Substitutions in a minibinder against a Pseudonocardia N-acetyltransferase

Target, an N-acetyltransferase from Pseudonocardia: MVRRATVTDARAIARVQVESWRSAYEGLMPAELLAALSVDERERMWRGVLGSSGAAVLVAEESGALVGFVAVRPRPGDPDVGELLALYIAPSQWRRTIGTLLHNAAVEHLARQGCARAELWVLDGNERAAAFYRARGWIPDGRRQREERPDGFVLPEHGMSLDLRRTGGTARRV

Starting minibinder, 65 residues: MSRSSFFDDLSEEQFRYFFDLLEEALRRRFGPGNPAVAALLARARADREVLRRNLFLYFMAPLAQ

Folding the sequences together gives this model.
């Protein structure tokens, strides 16, 4: 079941984020960076996000437990573009359809908000994420950025886009 | 330049909340006397784009998808 998150979901969201990160990036990121991830820090960050009206955060539940989430927002100043900001699934649910369910709910939300296109960033080398988005119609769009984290780790990323006017169901046709 | 809008359009109250959160996290991670952290925090206090980018990079990256 997918529903809108409230501030009381902040810790469960933070736990999924940290657990998903540790599982997905073992061997791909410095081990000390993964060990330094803090559920407490992320919970406080998510409380701030969920207390604002900026991003819509949707959560998936299975048997009363939060197992994934997605964050989306129409871009301020260019609301024809929607951003998929985060999508994470609990590692125990990797091989289920939860990721597709959340992805489709996010795309539907952005289309309902009037977005004509969706955009996201993928870490270079994250083939699992790239393959997931390609399978759902996302196309690399030529955008690139390179950011350095405060701990010195460098994050090369590439952009992907989805035309919401051409997708089935919820996309607007022009 | 980051294209994420995750922390755009912060109110003054939200700005203070997230700035304090970033400061606490960086000082805990790198120590209270780290001059690079002090310089970053000074820039983030003066420029909301610097705050927004570093909130995203610290809390959402490496999970920036």
């Amino acid at each position: 079941m997918v529903r809108r998150a409230t501030v009381t979901d902040a810790r469960a969201i933070a736990r999924v984020q940290v657990e998903s990160w540790r599982s997905a990036y073992e061997g791909l990121m410095p081990a000390e960076l993964l060990a330094a991830l803090s559920v407490d820090e992320r919970e406080r960050m998510w409380r701030g996000v969920l207390g604002s009206s900026g991003a819509a955060v949707l959560v998936a539940e299975e048997s009363g437990a939060l197992v994934g989430f997605v964050a989306v927002r129409p871009r301020p100043g260019d609301p024809d573009v929607g951003e998929l900001l985060a999508l994470y699934i609990a590692p125990s649910q990797w091989r289920r359809t939860i990721g597709t369910l959340l992805h489709n709910a996010a795309v539907e939300h952005l289309a309902r908000q009037g977005c004509a296109r969706a955009e996201l960033w993928v870490l270079d080398g994250n083939e699992r994420a790239a393959a997931f988005y390609r399978a759902r119609g996302w196309i690399p769009d030529g955008r690139r950025q390179r950011e350095e984290r405060p701990d010195g780790f460098v994050l090369p990323e590439h952009g992907m886009s989805l035309d919401l006017r051409r997708t089935g169901g919820t996309a607007r046709r022009v | 330049m980051s294209r994420s809008s995750f922390f755009d359009d912060l109110s003054e109250e939200q700005f203070r909340y997230f700035f304090d959160l970033l400061e606490e996290a960086l000082r805990r991670r790198f120590g209270p006397g780290n001059p690079a952290v002090a310089a970053l925090l000074a820039r983030a206090r003066a420029d909301r784009e610097v705050l927004r980018r570093n909130l995203f990079l610290y809390f959402m990256a490496p999970l920036a998808q």

The target site included a helical face running from E41 to V49, strands bearing R73, L85 and Y88, a patch around W21 and Y25, and a stretch from E147 to D151. The binder met it with three helices and the loops at both ends of its chain. All structures and effects were computed rather than measured, with each effect drawn from a comparison of predicted interfaces. Every round started from the best design so far, called the working design, and was judged against it.

Round 1. Much weaker binding was computed for P62Q. In the binder's C-terminal loop, P62 had rested against target W21 and M29, with a backbone hydrogen bond to W21. The glutamine variant could not be placed reliably, suggesting that proline's rigid, nonpolar ring helped seat the loop on this hydrophobic patch. Proline stayed.

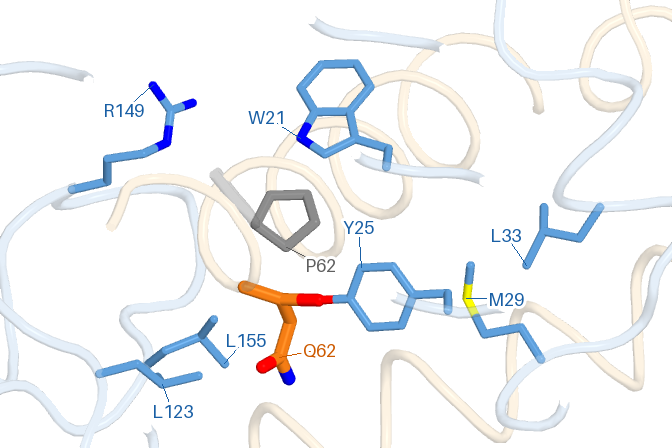
P62Q is shown near target W21, Y25 and M29, with the old side chain gray, the new one orange and target residues blue. Each close-up shows one of several predicted models, with close polar atoms joined by dashes; the discussion ignores those that don't recur across predictions.

Round 2. The predicted outcome of F30Y for engagement of the target was essentially no change. In the binder's first helix, F30 lay against target D151. Tyrosine kept that contact and added a hydrogen bond to D151, which perhaps only replaced bonding to water. The substitution was not kept.

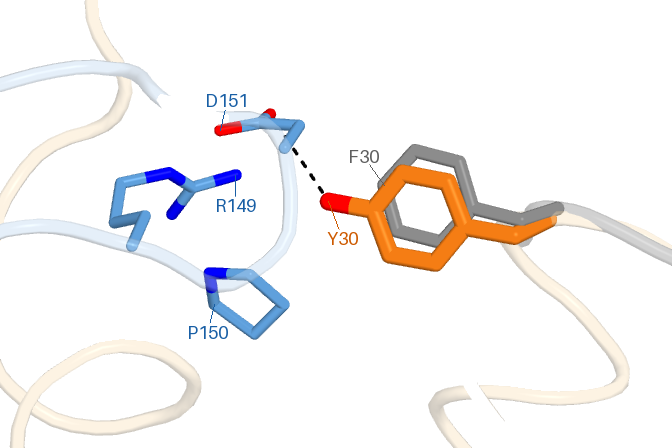
F30Y is shown with target R149, P150 and D151.

Round 3. Given F6M, the binder was expected to bind better. In its N-terminal loop, F6 had nestled among target W46, V49, A71 and L85. Methionine kept all but A71 and gained a backbone hydrogen bond to target R73, while binder R3 gained a backbone hydrogen bond to target W121. A flexible hydrophobic chain may have let the loop settle better than a rigid ring did. F6M entered the working design.

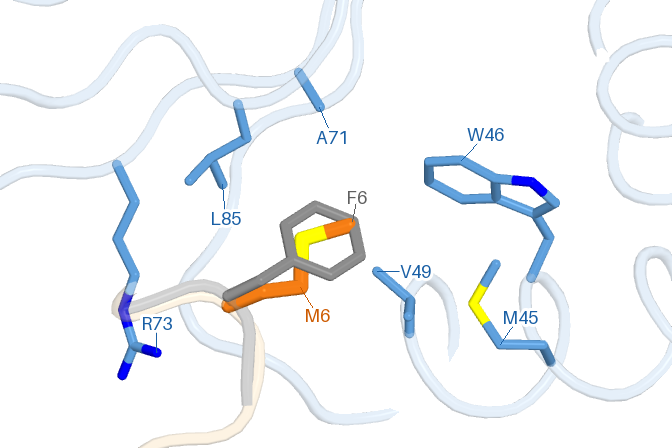
F6M is shown among target W46, V49, A71, R73 and L85.

Round 4. Introduced together, D8P and F18M were a large setback for predicted binding. Binder D8, in the N-terminal loop, had made a backbone hydrogen bond to target R73, and F18, in the first helix, had covered target M45, G48 and V49. No dependable bound arrangement emerged. Proline may have distorted the loop, or methionine may have replaced the ring poorly, but the effects could not be separated. Both were dropped.

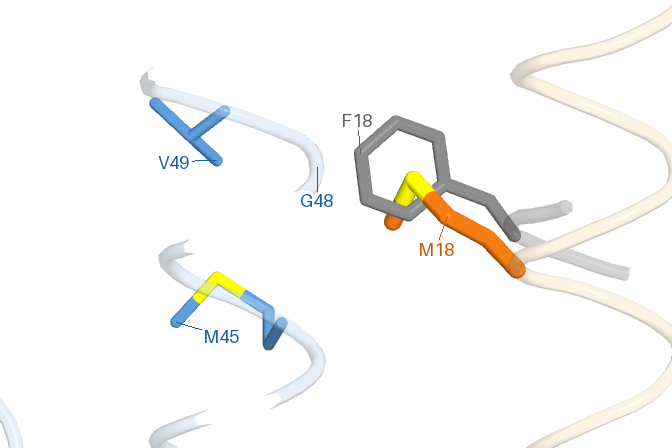
F18M is laid onto the earlier design's pose beside target M45, G48 and V49.

Round 5. Nearly unaltered binding was computed for N54A. In the binder's third helix, N54 had no lasting target contact, and alanine only grazed target P150. Elsewhere, binder R29 reached target A36, while binder R3 lost its backbone hydrogen bond to target W121. These shifts may have been minor or offsetting, and N54 remained.

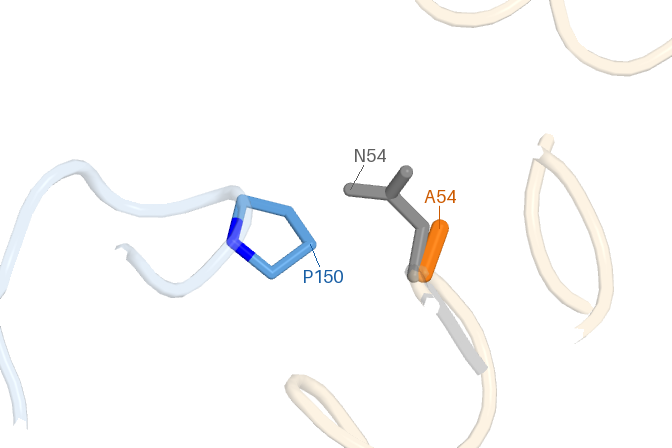
N54A is shown with target P150.

Round 6. The modelled outcome of F30L with M60V was an improvement. Binder L30 still touched target D151. In the third helix, M60 had contacted target M45 and W46; the shorter valine kept M45, gave up W46 and made a backbone hydrogen bond to target Y88. Binder L26 and N54 now met target P150, and binder R29 met target A36. Meanwhile, binder R3 lost its contact with target Q145 and its backbone bond to W121, and binder S5 lost its backbone bond to target E83. Smaller side chains may have let the helices reseat, though neither substitution could be credited alone. Both were carried forward.

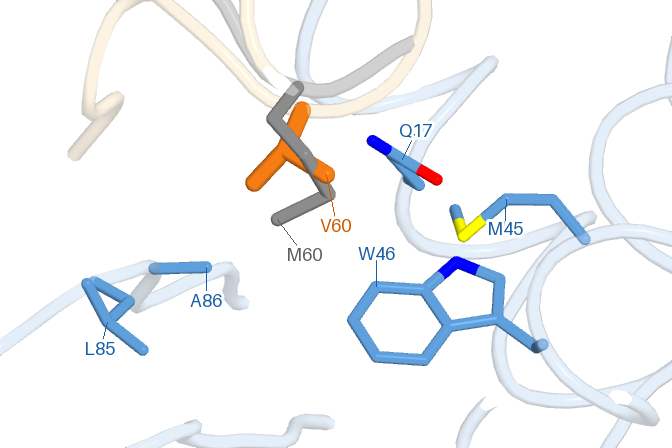
M60V is shown with target Q17, M45, W46, L85 and A86.

Round 7. With S5A, the binder was expected to bind much as before. Alanine in this N-terminal loop position preserved the backbone hydrogen bond to target R73 and the contact with P76, but lost serine's hydrogen bond to target E83. The hydroxyl apparently contributed little. Serine was retained.

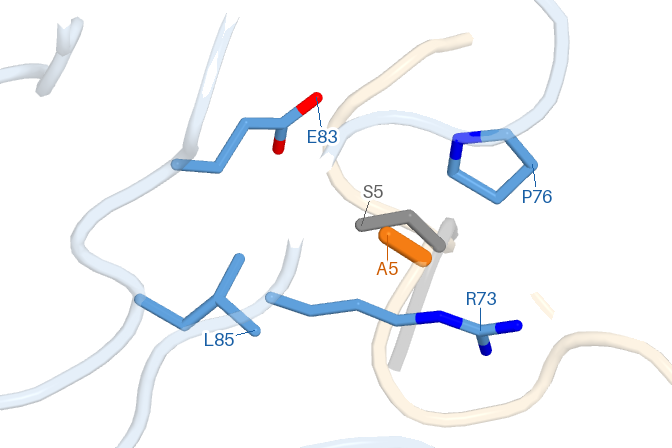
S5A is shown with target R73, P76 and E83.

Round 8. On its own, F18L was a severe setback for modelled binding. Binder F18 had lain over target G48 and V49, and the leucine variant found no convincing placement. Glycine leaves an open patch on a helix, which a broad aromatic ring probably covered better than an aliphatic chain could. That reading also fitted round 4. Phenylalanine stayed.

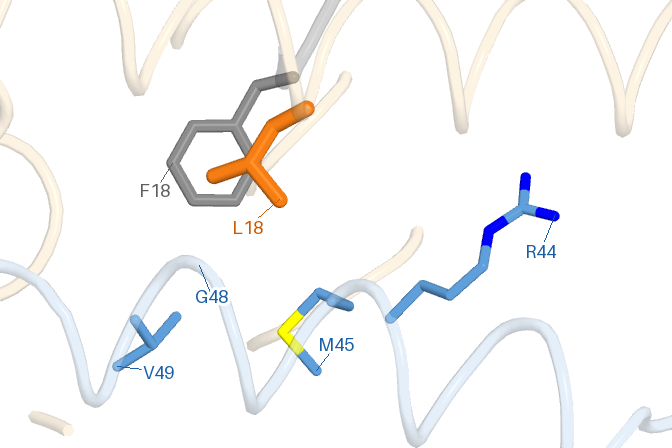
F18L is laid onto the earlier design's pose near target M45, G48 and V49.

Round 9. Binding was computed to be about the same after P35E. Neither residue at this position in the binder's second helix made sustained contact with the target, which probably explained the indifference to a new charge. The working design was unchanged.

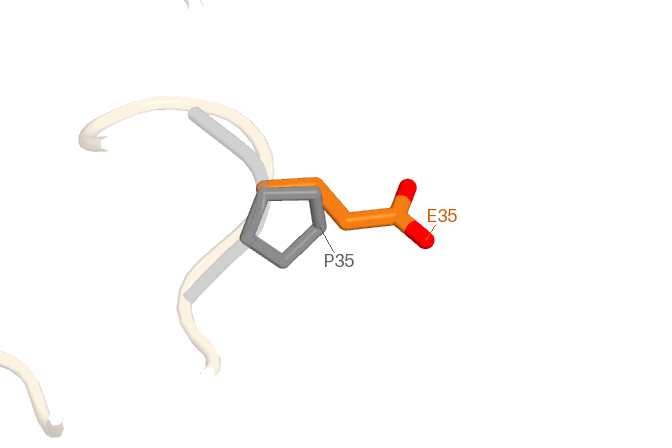
P35E is shown with no target residue close enough to be drawn.

Round 10. The predicted outcome of F18L with L57F was a heavy loss. Besides altering the ring over target G48 and V49, this pair changed third-helix L57, which had leaned on target E147 and R149 and made a backbone hydrogen bond to R149. The resulting complex was uncertain. Since F18L alone had already done such damage, the effect of L57F remained unknown. Neither was kept.

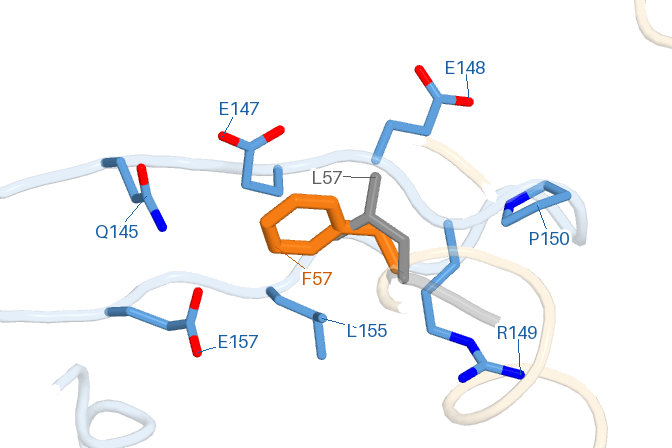
L57F is laid onto the earlier design's pose near target E147, R149 and P150.

Round 11. Given L63G, the binder was predicted to hold the target better. In the working design's C-terminal loop, L63 had touched target L84, L85, A86 and L120, with a backbone hydrogen bond to Y25. Glycine instead bonded backbone to backbone with target L87 and made a backbone hydrogen bond to Y88. Its small size and conformational freedom probably let the loop pair with the target strand, outweighing the lost hydrophobic contact. L63G joined the working design.

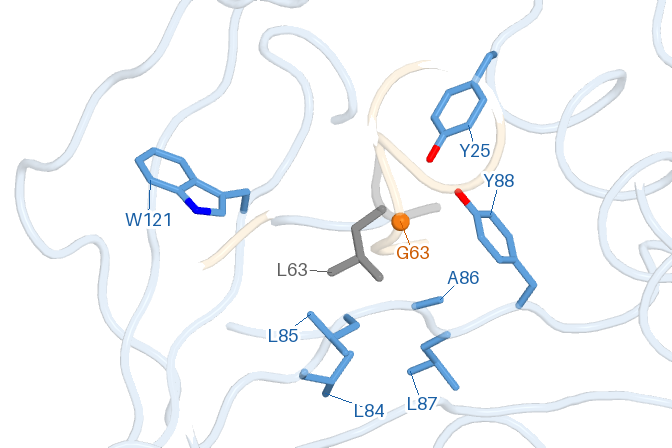
L63G is shown with target Y25 and L84 through Y88.

Round 12. Introduced into this updated binder, S5A was again neutral for predicted binding. The hydrogen bond to target E83 disappeared, while the contacts with R73 and P76 persisted. This supported the view that the hydroxyl was dispensable, but with no gain, serine stayed.

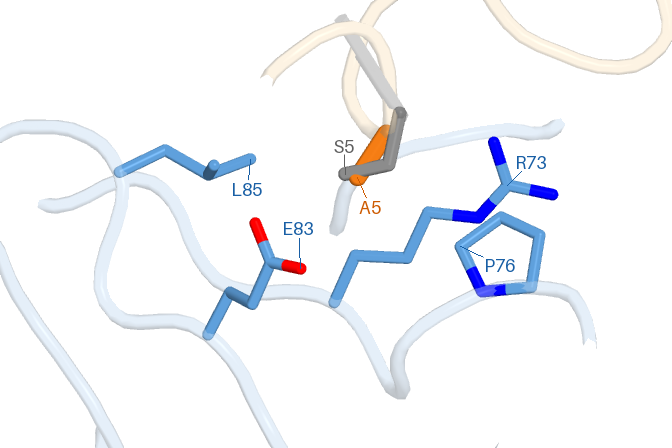
S5A is shown beside target R73, P76, E83 and L85.

Round 13. Far weaker binding was computed for S2E with E24V. Binder S2, in the N-terminal loop, had touched target R75, and E24, in the first helix, had formed a salt bridge with target R44. The variant had no trustworthy docking position. Valine cannot form that bridge, which offered a plausible cause, although S2E could also have contributed. Both were discarded.

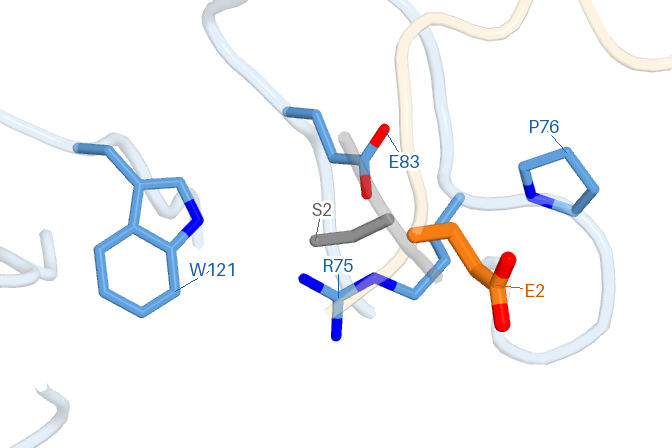
S2E is laid onto the earlier design's pose near target R75, P76, E83 and W121.

Round 14. The outcome of Y17D for modelled engagement was a large loss. In the binder's first helix, Y17 had lain along target R44 and G48 and hydrogen-bonded to the R44 backbone. The aspartate variant could not be positioned with confidence. Although its charge complements arginine, aspartate probably lacked the necessary reach and surface. Tyrosine was retained.

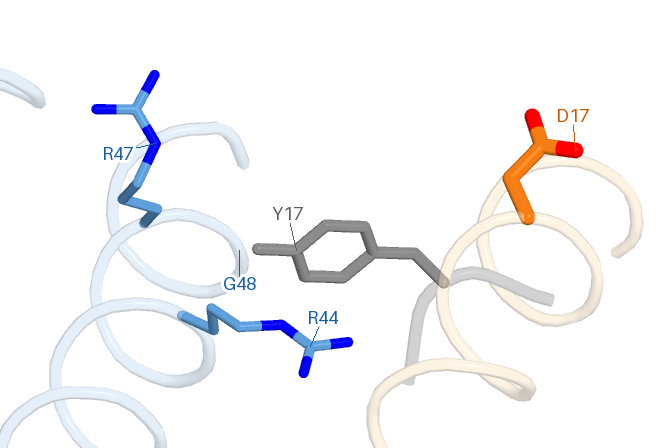
Y17D is laid onto the earlier design's pose beside target R44, R47 and G48.

Round 15. With M6V, the binder was expected to bind worse. Binder M6 had reached target W46, V49 and L85, whereas valine touched V49 and A55. The loop's other contacts shifted too: binder S5 lost target P76 and E83, while binder S4 met E83 and binder D8 formed a salt bridge with target R73. Valine seemed too short to span a pocket that both phenylalanine and methionine had reached across. Methionine stayed.

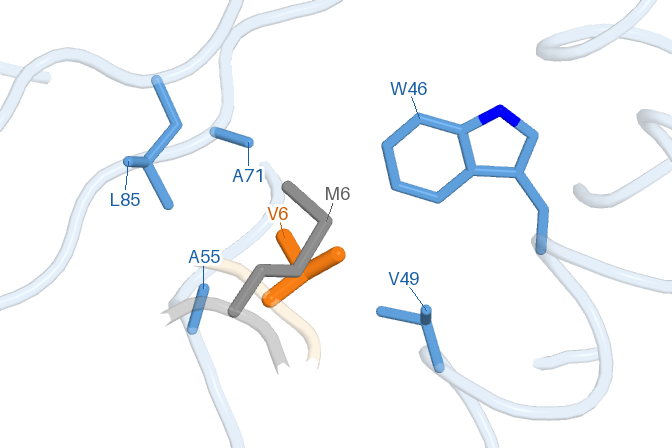
M6V is shown among target W46, V49, A55 and L85.

Round 16. Introduced into the binder, Y17N was a major setback for predicted binding. Asparagine replaced the ring that had covered target R44 and G48, and no reliable complex was obtained. Because a neutral residue fared like aspartate, the loss of tyrosine's ring and reach seemed a likelier cause than charge. The substitution was rejected.

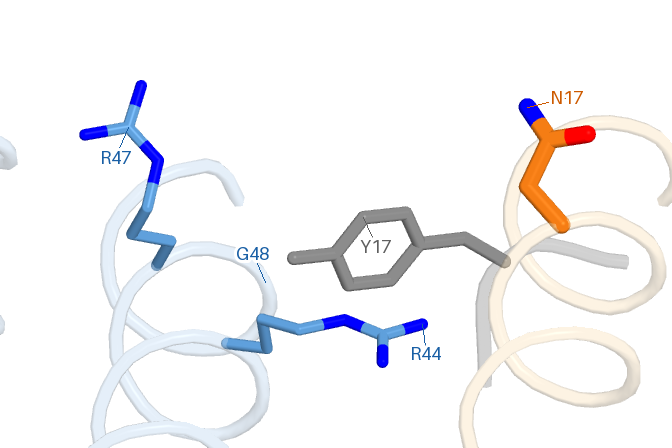
Y17N is laid onto the earlier design's pose beside target R44, R47 and G48.

The best design overall carried F6M, F30L, M60V and L63G. It was predicted to bind far better than the starting design, and its interface was modelled with confidence.

Final sequence: MSRSSMFDDLSEEQFRYFFDLLEEALRRRLGPGNPAVAALLARARADREVLRRNLFLYFVAPGAQ

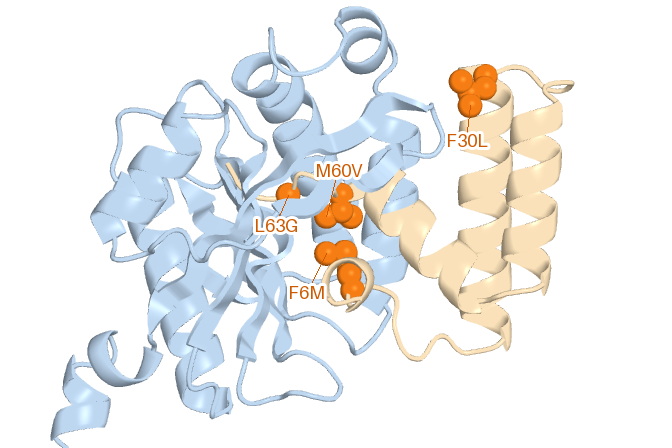
The whole final complex is shown with the target pale blue, the binder pale orange and the side chains that differ from the start as orange spheres.

For this target, the predictions favored aromatic binder residues, Y17 and F18, over the helix around target G48, and a long, flexible hydrophobic residue at binder position 6 to reach target W46, V49 and L85. In the binder's C-terminal loop they favored P62 against target W21 and M29, followed by a glycine able to pair with the backbone of target L87. Binder L30 and V60 were favored as a pair, and an acidic residue at position 24 facing target R44 seemed worth preserving, though it was never tested alone. Binder positions 5, 35 and 54 tolerated the changes tried. The predictions argued against replacing the rings at 17, 18 or 62, shortening the side chain at 6, or assuming that an extra side-chain hydrogen bond would strengthen binding.